# Reading a nanobody interface on a Roadblock/LC7 domain, one replacement at a time

The target is a Roadblock/LC7 domain-containing protein from Hymenobacter, and the binder is a nanobody.

Target sequence: MSAATSQPEKVIQLIKAELPGLRVVAAIDVASGKCLASYCRPRAPAAEWVAEHHATTVRQQQLALQAWPGRPEQLTDMLIPMRRHLHLLRVARKGEWFVYLAVKADELSLALAREVLRMAMKRAGC

Starting nanobody sequence: DVQLVESGGGLVQPGGSLRLSCAASESLFRLGEMAWYRQGPGEQRELVAVIKGDGTPAYADSVKGRFTISRDNAKNMVYLLMSNLRPEDTAVYYCNRFMFGPWGQGTQVTVSS

This is the structural model for those sequences.
Amino acid sequence: MSAATSQPEKVIQLIKAELPGLRVVAAIDVASGKCLASYCRPRAPAAEWVAEHHATTVRQQQLALQAWPGRPEQLTDMLIPMRRHLHLLRVARKGEWFVYLAVKADELSLALAREVLRMAMKRAGC
Amino acid sequence: DVQLVESGGGLVQPGGSLRLSCAASESLFRLGEMAWYRQGPGEQRELVAVIKGDGTPAYADSVKGRFTISRDNAKNMVYLLMSNLRPEDTAVYYCNRFMFGPWGQGTQVTVSS
């Protein structure tokens, strides 16, 4: 790959710029679980540690969709609100990688977090 | 050009209402999604509301139920109707294309007894 800024790096930079309170964001290869690009605040969990767990979750959901009777569907988003945190992820158009982010639940609404992630990936071409 | 003009700010008492207006160039509107942001004293700019080209809105939790974002595509206008205002809503309010470019001057909203 050339030295130009990659789609994963572009997405990470767009999200960082829009969400200054962001704790973790990572672009993750679905098949390998490798972190393609990331940003973490100090004392946040390392993106690499959580990347494989999230990739496993995405792969299992994709397998579940393949088993569903009827017309094939592809996973787009997973939204995981919790007591203190909001986690969400969005799968890139071709299904090969996804972006995961985490924020505190009291710092950003789910609706706005979803829109920021969607637009960042759209602007990066993925 | 990417000109934005925000207006409608002012001084109001807690519980009051204001309607902010944003006049944008036609080139800004052709991407479809517009947003309001605000920046309070000593704070970072934060996203308040987004509106898609079809009028579908999304809001920050702190303003949901009190603020309404709307748009008039024929006039290239975006509005923010703010109700039940609180002192913590005091900020300079900015309109822009969602996640794009340069900022206008903003319009000051001050909520004070």
């Amino acid at each position: 790959m050339s030295a130009a800024t990659s789609q994963p790096e572009k997405v990470i930079q767009l999200i960082k710029a829009e969400l200054p309170g962001l704790r973790v964001v990572a672009a993750i290869d679905v098949a390998s679980g490798k972190c393609l690009a990331s940003y973490c605040r100090p004392r946040a969990p390392a993106a690499e540690w959580v990347a494989e767990h999230h990739a496993t979750t995405v792969r299992q959901q994709q397998l579940a969709l393949q088993a569903w009777p009827g017309r094939p569907e592809q996973l787009t988003d997973m939204l995981i609100p919790m007591r203190r945190h909001l986690h969400l992820l969005r799968v890139a158009r071709k299904g090969e990688w996804f972006v995961y982010l985490a924020v505190k639940a009291d710092e950003l609404s789910l609706a706005l977090a979803r829109e920021v992630l969607r637009m960042a990936m759209k602007r990066a071409g993925c | 050009d990417v000109q934005l003009v925000e207006s409608g700010g002012g001084l109001v008492q807690p519980g009051g209402s204001l309607r902010l207006s944003c006049a944008a160039s036609e080139s800004l509107f052709r991407l479809g999604e517009m947003a309001w942001y605000r920046q309070g004293p000593g704070e970072q700019r934060e996203l308040v509301a987004v509106i898609k080209g079809d009028g579908t809105p999304a809001y920050a939790d702190s303003v949901k139920g009190r603020f309404t974002i709307s748009r008039d595509n024929a006039k290239n206008m975006v509005y923010l109707l703010m109700s039940n205002l609180r002192p913590e809503d005091t900020a300079v309010y900015y309109c822009n294309r969602f996640m794009f470019g340069p900022w206008g001057q903003g319009t000051q909203v001050t909520v004070s007894s």

Residues are numbered straight along each sequence as shown, not by an antibody scheme. The structures and the outcomes here are all computed, not measured, and real binding may differ.

## 1. M99L

Can you tell whether predicted binding gets better or worse with M99L, a replacement in the binder's CDR3 loop?

Worse, most likely, and by a large margin, so the starting design remains the baseline. M99 sits against the target's L14, E18, V116, M119 and A120, and its backbone hydrogen-bonds to R123. With L99, the model settles on no clear placement, so there are no new contacts to compare. Leucine is also hydrophobic but has a shorter reach than methionine, which may matter in a spot that touches so many residues.

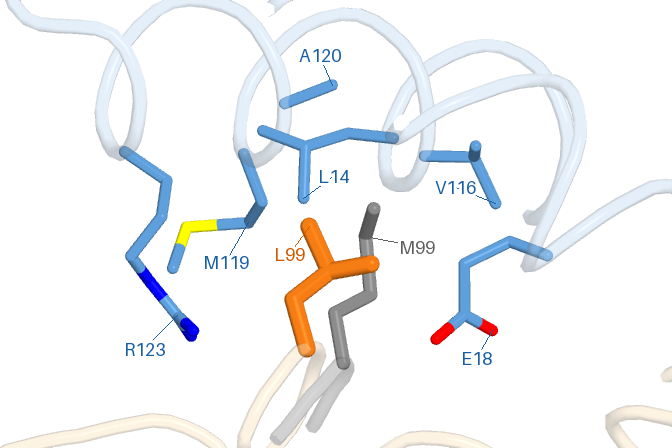
Close-up of M99L, with the old side chain in gray, the new one in orange and the target's L14, E18, V116, M119, A120 and R123 in blue. In every panel, a dashed line is a polar contact in that particular model; the discussion ignores those that don't recur across predictions.

## 2. K52R

Is predicted binding to the target worse or better with K52R, in the binder's CDR2?

Better, by a large margin, and this candidate becomes the new baseline. K52 forms a salt bridge with the target's E115 while sitting near R118, which carries the same positive charge. R52 keeps both of those relationships and also lies against R118. Arginine has a larger, flatter charged group than lysine, so the likely gain is extra contact surface without giving up the pairing with E115.

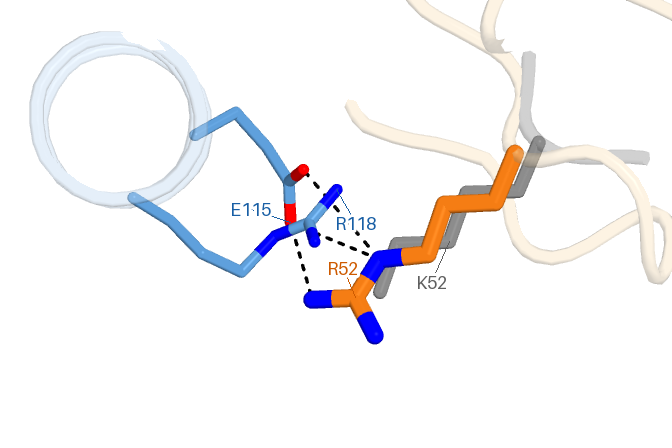
Close-up of K52R beside the target's E115 and R118.

## 3. M99L, now alongside R52

Does the binder bind the target better, by prediction, when M99L is made in the new baseline?

No, much worse, and the baseline stays as it is. This time the leucine has a clear modelled position. L99 still touches E18, M119 and A120, and its backbone still bonds to R123, but the contacts M99 made with L14 and V116 are gone. The binder's R97 also ends up near the target's R123, two positive charges close together. The lost hydrophobic contact is a plausible reason for the decline.

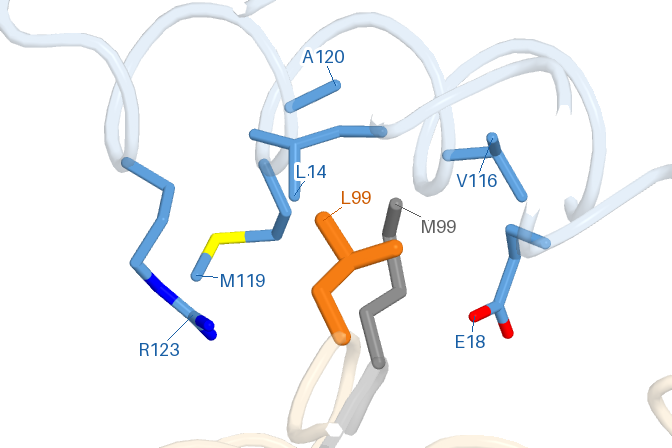
Close-up of M99L in the R52 background, with the target's L14, E18, V116, M119, A120 and R123.

## 4. G53S

If you tried G53S in the binder's CDR2, next door to R52, what outcome for binding would you anticipate?

Essentially no change is predicted, and the baseline is kept. G53 has no lasting contact with the target, and neither does S53. Serine adds a small polar side chain, but at this position it finds nothing on the target to work with.

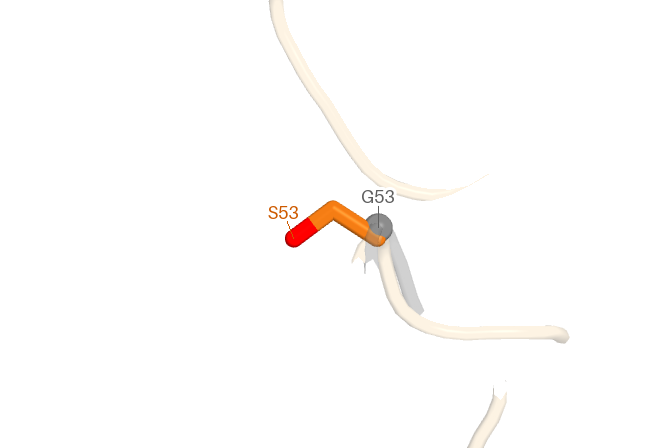
Close-up of G53S, where no target residue is close enough to be drawn.

## 5. E33Y

True or false: relative to the baseline, E33Y in the binder's CDR1 would favor binding to the target?

False; it is predicted to disfavor binding strongly, and the baseline does not change. E33 forms a salt bridge with the target's R118 and rests on M119. Y33 still rests on M119 and makes a hydrogen bond to R118, but it has no negative charge. The binder's R52 also loses its contact with R118. The likely cost is the missing charge, which a neutral hydrogen bond doesn't seem to repay.

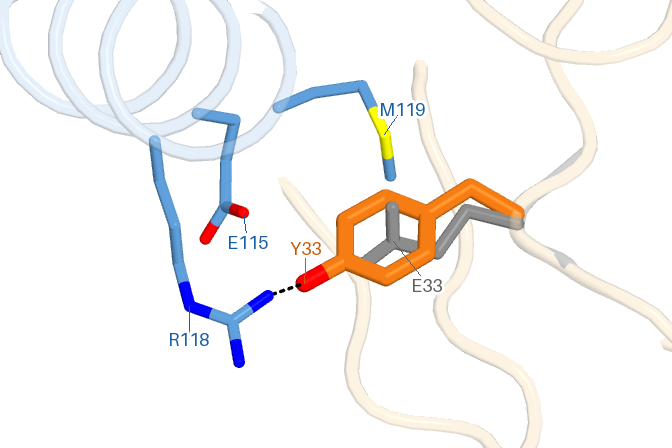
Close-up of E33Y with the target's E115, R118 and M119.

## 6. E33S/R52F/A58I/F100Y

Can you tell whether predicted binding improves or declines when E33S in CDR1, R52F and A58I in CDR2, and F100Y in CDR3 are made together?

It declines, most likely, and sharply; the baseline stands. In that baseline, E33 pairs with the target's R118, R52 pairs with E115, A58 touches A111 and F100 touches R123. The candidate has no clear modelled placement, so the fate of each contact is unknown. Two charged partners are swapped for neutral residues, which may be part of the trouble, but nothing here separates the four replacements.

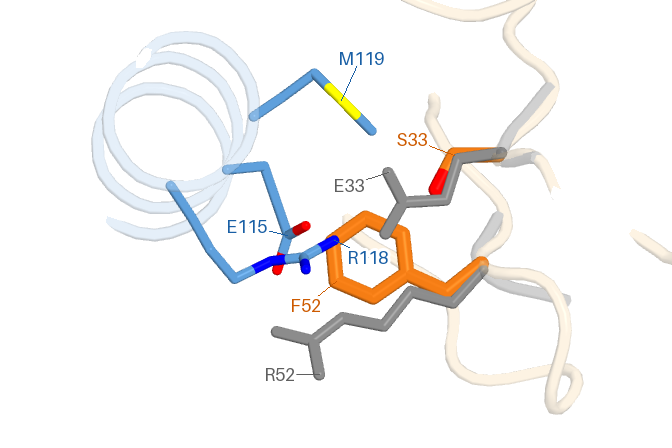
Close-up of E33S and R52F, laid onto the earlier design's pose, near the target's E115, R118 and M119.

## 7. E33D/R52E/A58L/Y59W

Is predicted binding worse or better with E33D in CDR1 and R52E, A58L and Y59W in CDR2?

Worse, again by a large margin, so nothing is carried forward. E33 and R52 hold the salt bridges to the target's R118 and E115, A58 touches A111, and the backbone of Y59 bonds to S109. The model gives no dependable placement for their successors. R52E is the natural suspect, since it would put a negative charge where a positive one had faced E115, but the other three replacements can't be cleared.

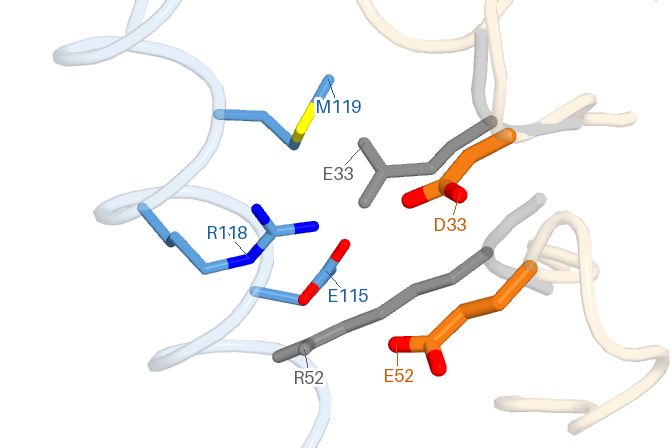
Close-up of E33D and R52E near the target's E115, R118 and M119.

## 8. Y59Q

Does the binder bind the target better, by prediction, with Y59Q in CDR2?

No, worse, and the baseline holds. The backbone of Y59 hydrogen-bonds to the target's S109, and the backbone of Q59 does the same. The listed contacts therefore don't explain the decline. What does change is the side chain, from a large aromatic one to a smaller polar one, but how that matters remains open.

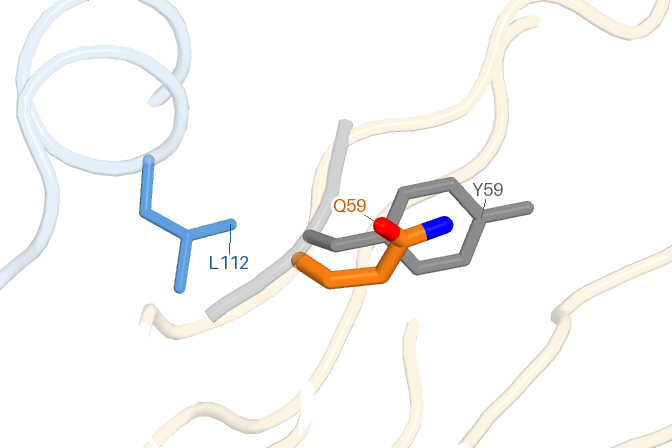
Close-up of Y59Q, with the target's L112 drawn nearby.

## 9. R52N/Y59K/M99F/F100M

If you tried R52N and Y59K in CDR2 with M99F and F100M in CDR3, what outcome for binding would you anticipate?

A steep decline is predicted, and the baseline is unchanged. This set touches the R52 salt bridge with the target's E115, the Y59 backbone bond to S109, the broad hydrophobic contact of M99 and the contact between F100 and R123. No clear arrangement emerges for the new residues. Asparagine has no charge to offer E115, which may contribute, though the blame can't be divided among the four.

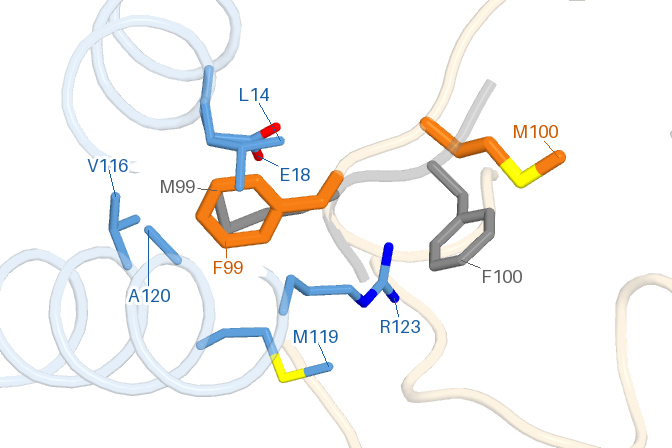
Close-up of M99F and F100M with the target's L14, E18, V116, M119, A120 and R123.

## 10. A58I/F98L/M99L/F100Y

True or false: relative to the baseline, A58I in CDR2 together with F98L, M99L and F100Y in CDR3 would favor binding to the target?

True, by prediction, and this candidate is the new baseline. I58 reaches the target's L112 and E115 as well as A111, the only one A58 touched. L98 keeps M119 but gives up E115 and V116, while its backbone bonds to R123. L99 touches L14, E18, M119, A120 and R123, with a backbone bond to E18. Y100 only grazes E18 and R123.

There are costs too: R52 no longer lies against R118, and R97 comes near R123. The larger hydrophobic side chain at 58 is a likely contributor, but the four replacements arrive together. M99L, harmful alone, is evidently tolerated in this company.

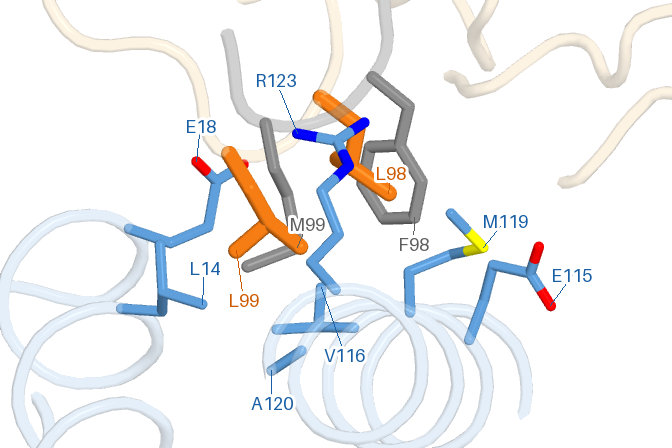
Close-up of F98L and M99L with the target's L14, E18, E115, V116, M119, A120 and R123.

## 11. R97V/L98I

Can you tell whether predicted binding gets better or worse with R97V and L98I, side by side in CDR3?

Most likely neither, so the baseline is retained. R97 sits near the target's R123, positive beside positive; V97 removes that clash of charges and makes only slight contact. I98 keeps L98's contact with M119 and its backbone bond to R123. Meanwhile L99 loses its contact with R123. Small gains and losses may be canceling out, though the pair can't show which.

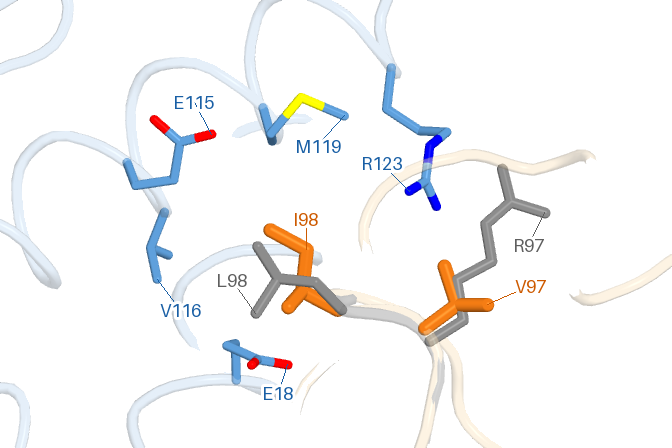
Close-up of R97V and L98I with the target's E18, E115, V116, M119 and R123.

## 12. R52H/Y59R/L99P/Y100I

Is predicted binding worse or better with R52H and Y59R in CDR2 and L99P and Y100I in CDR3?

Worse, by a wide margin, and the baseline remains. At stake are the R52 salt bridge with the target's E115, the Y59 backbone bond to S109, L99's hydrophobic contacts and its backbone bond to E18, and the light touch of Y100. The model finds no convincing placement for the replacements. Proline is unusually rigid and may not suit the loop at 99, but that is only one of four possible causes.

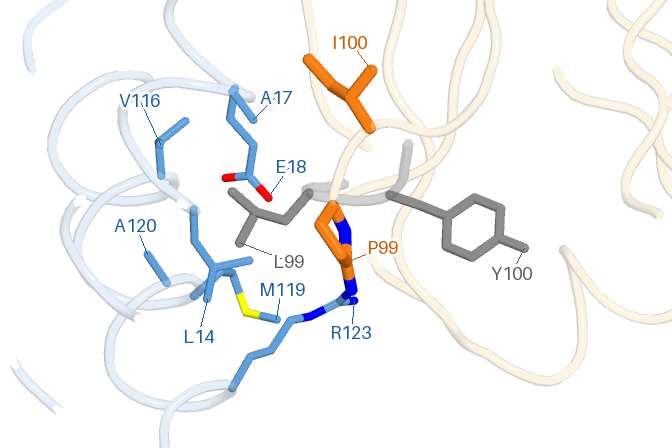
Close-up of L99P and Y100I with the target's L14, A17, E18, V116, M119, A120 and R123.

## 13. E33D/Y100H

Does the binder bind the target better, by prediction, with E33D in CDR1 and Y100H in CDR3?

Yes, better, and this candidate becomes the baseline. D33 keeps its negative charge and its contact with the target's M119, and still sits near the like-charged E115, but it loses the salt bridge with R118. H100 has no lasting contact, where Y100 had only a faint one. Elsewhere, R52 now lies against E115 as well as pairing with it. That closer fit may help, but the contacts don't fully account for the gain, and the two replacements are not separated.

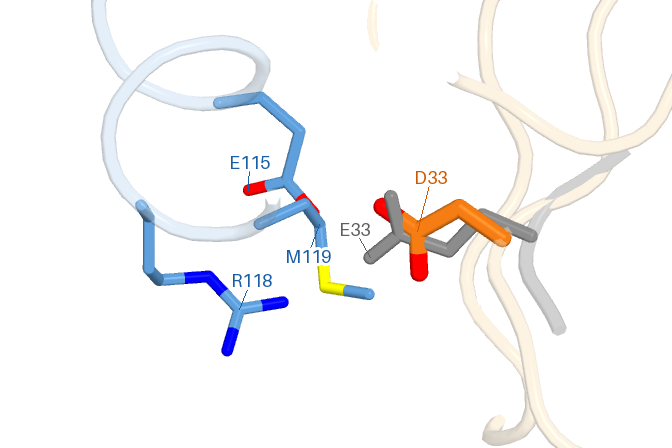
Close-up of E33D with the target's E115, R118 and M119.

## 14. G32K/R52N/I58G/L99G

If you tried G32K in CDR1, R52N and I58G in CDR2, and L99G in CDR3, what outcome for binding would you anticipate?

A large decline is predicted, and the baseline stays put. G32 makes no lasting contact, but the other three do: R52 pairs with the target's E115, I58 touches A111, L112 and E115, and L99 touches L14, E18, M119 and A120. No reliable placement is found for the new residues. Glycine has no side chain beyond a hydrogen, so losing two hydrophobic groups is a likely part of the cost, alongside the lost charge at 52.

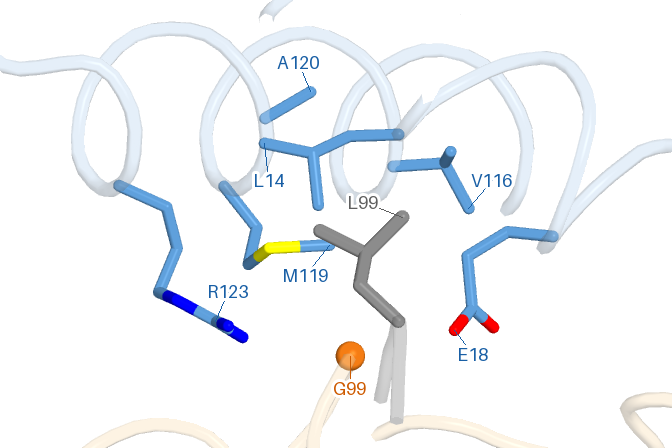
Close-up of L99G with the target's L14, E18, V116, M119, A120 and R123.

## 15. I58T

True or false: relative to the baseline, I58T in CDR2 would favor binding to the target?

False; it is predicted to disfavor binding strongly, and the baseline is kept. T58 still touches the target's A111 and L112 but loses E115. Around it, D33 gains a salt bridge with R118, and R52 shifts its contact from E115 to R118. Even with that added salt bridge, the candidate falls well short. Threonine is smaller and more polar than isoleucine, which probably suits this hydrophobic patch less well.

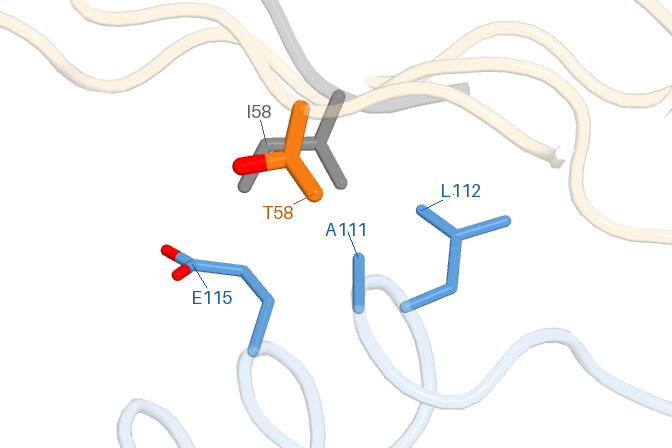
Close-up of I58T with the target's A111, L112 and E115.

## 16. D33E/R52N/I58L/R97S

Can you tell whether predicted binding improves or declines with D33E in CDR1, R52N and I58L in CDR2, and R97S in CDR3?

It declines, most likely, and by a lot; the baseline is unchanged. E33 regains the salt bridge with the target's R118 and touches E115 and M119. N52, however, has no lasting contact where R52 had paired with E115. L58 keeps A111 and E115 but not L112, and S97 merely grazes R123. The binder's L47 and L98 also lose contacts, with L108 and V116. Losing the charge pairing at 52 is a reasonable suspect, though not an isolated one.

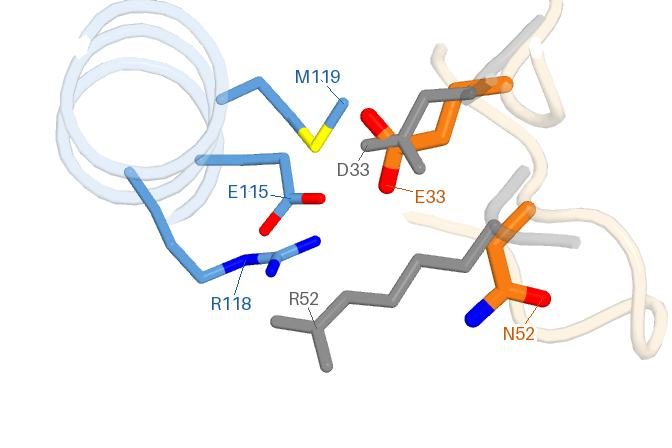
Close-up of D33E and R52N with the target's E115, R118 and M119.

## 17. D33A/Y59D

Is predicted binding worse or better with D33A in CDR1 and Y59D in CDR2?

Worse, by a large margin, so the baseline is not replaced. D33 rests on the target's M119; A33 has no lasting contact and no charge. D59 keeps the backbone bond to S109 that Y59 made. The visible loss is therefore at 33, but the change of side chain at 59 could matter as well.

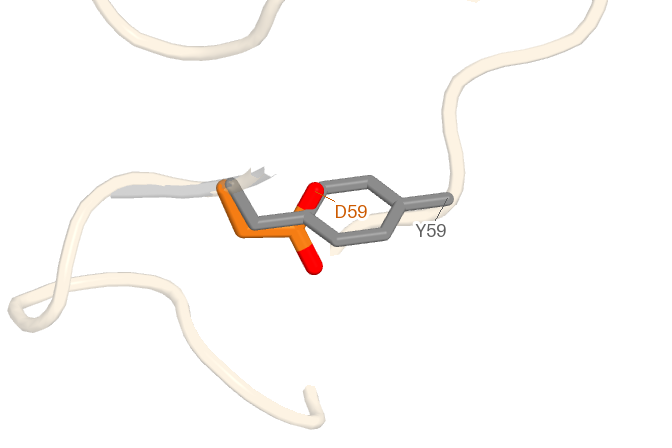
Close-up of Y59D, where no target residue is close enough to be drawn.

## The best design, and what this target wants

The best design is the E33D/Y100H candidate. It differs from the start by E33D, K52R, A58I, F98L, M99L and F100H, and is predicted to be far better than that start.

Final nanobody sequence: DVQLVESGGGLVQPGGSLRLSCAASESLFRLGDMAWYRQGPGEQRELVAVIRGDGTPIYADSVKGRFTISRDNAKNMVYLLMSNLRPEDTAVYYCNRLLHGPWGQGTQVTVSS

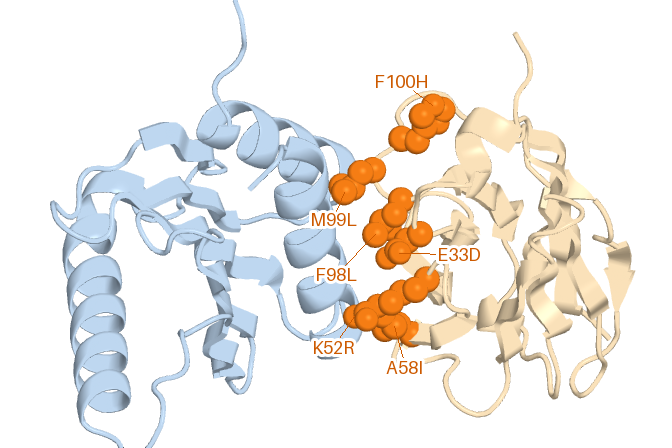
The whole final complex, with the target in pale blue, the binder in pale orange and the side chains that differ from the start as orange spheres.

The predictions favor a positive charge at binder position 52, facing the target's E115, and arginine over lysine. Every set that replaced R52 with a neutral or negative residue, or with histidine, fared much worse, though always with other changes present.

Position 58 favors a bulky hydrophobic side chain against A111 and L112. Isoleucine arrived in a winning group, and threonine alone undid much of the benefit.

Position 33 favors an acidic residue near R118 and M119. Tyrosine alone was costly, while aspartate did well alongside Y100H, even without a salt bridge.

In CDR3, position 99 wants a hydrophobic side chain against L14, E18, M119 and A120, but its neighbors matter: leucine failed alone and succeeded with A58I, F98L and F100Y. Position 100 seems to need little contact in the final design.

Tyrosine is the safer choice at 59, since glutamine alone was worse for reasons the contacts don't show. Position 53 tolerates serine, and R97V/L98I changed little. The framework residues Y37, Q44 and L47 also touch the target, but they were never varied, so their importance is untested.

What to avoid, on these predictions, is losing the charge at 52 or 33, making 58 smaller or more polar, and judging a CDR3 replacement without regard to its neighbors.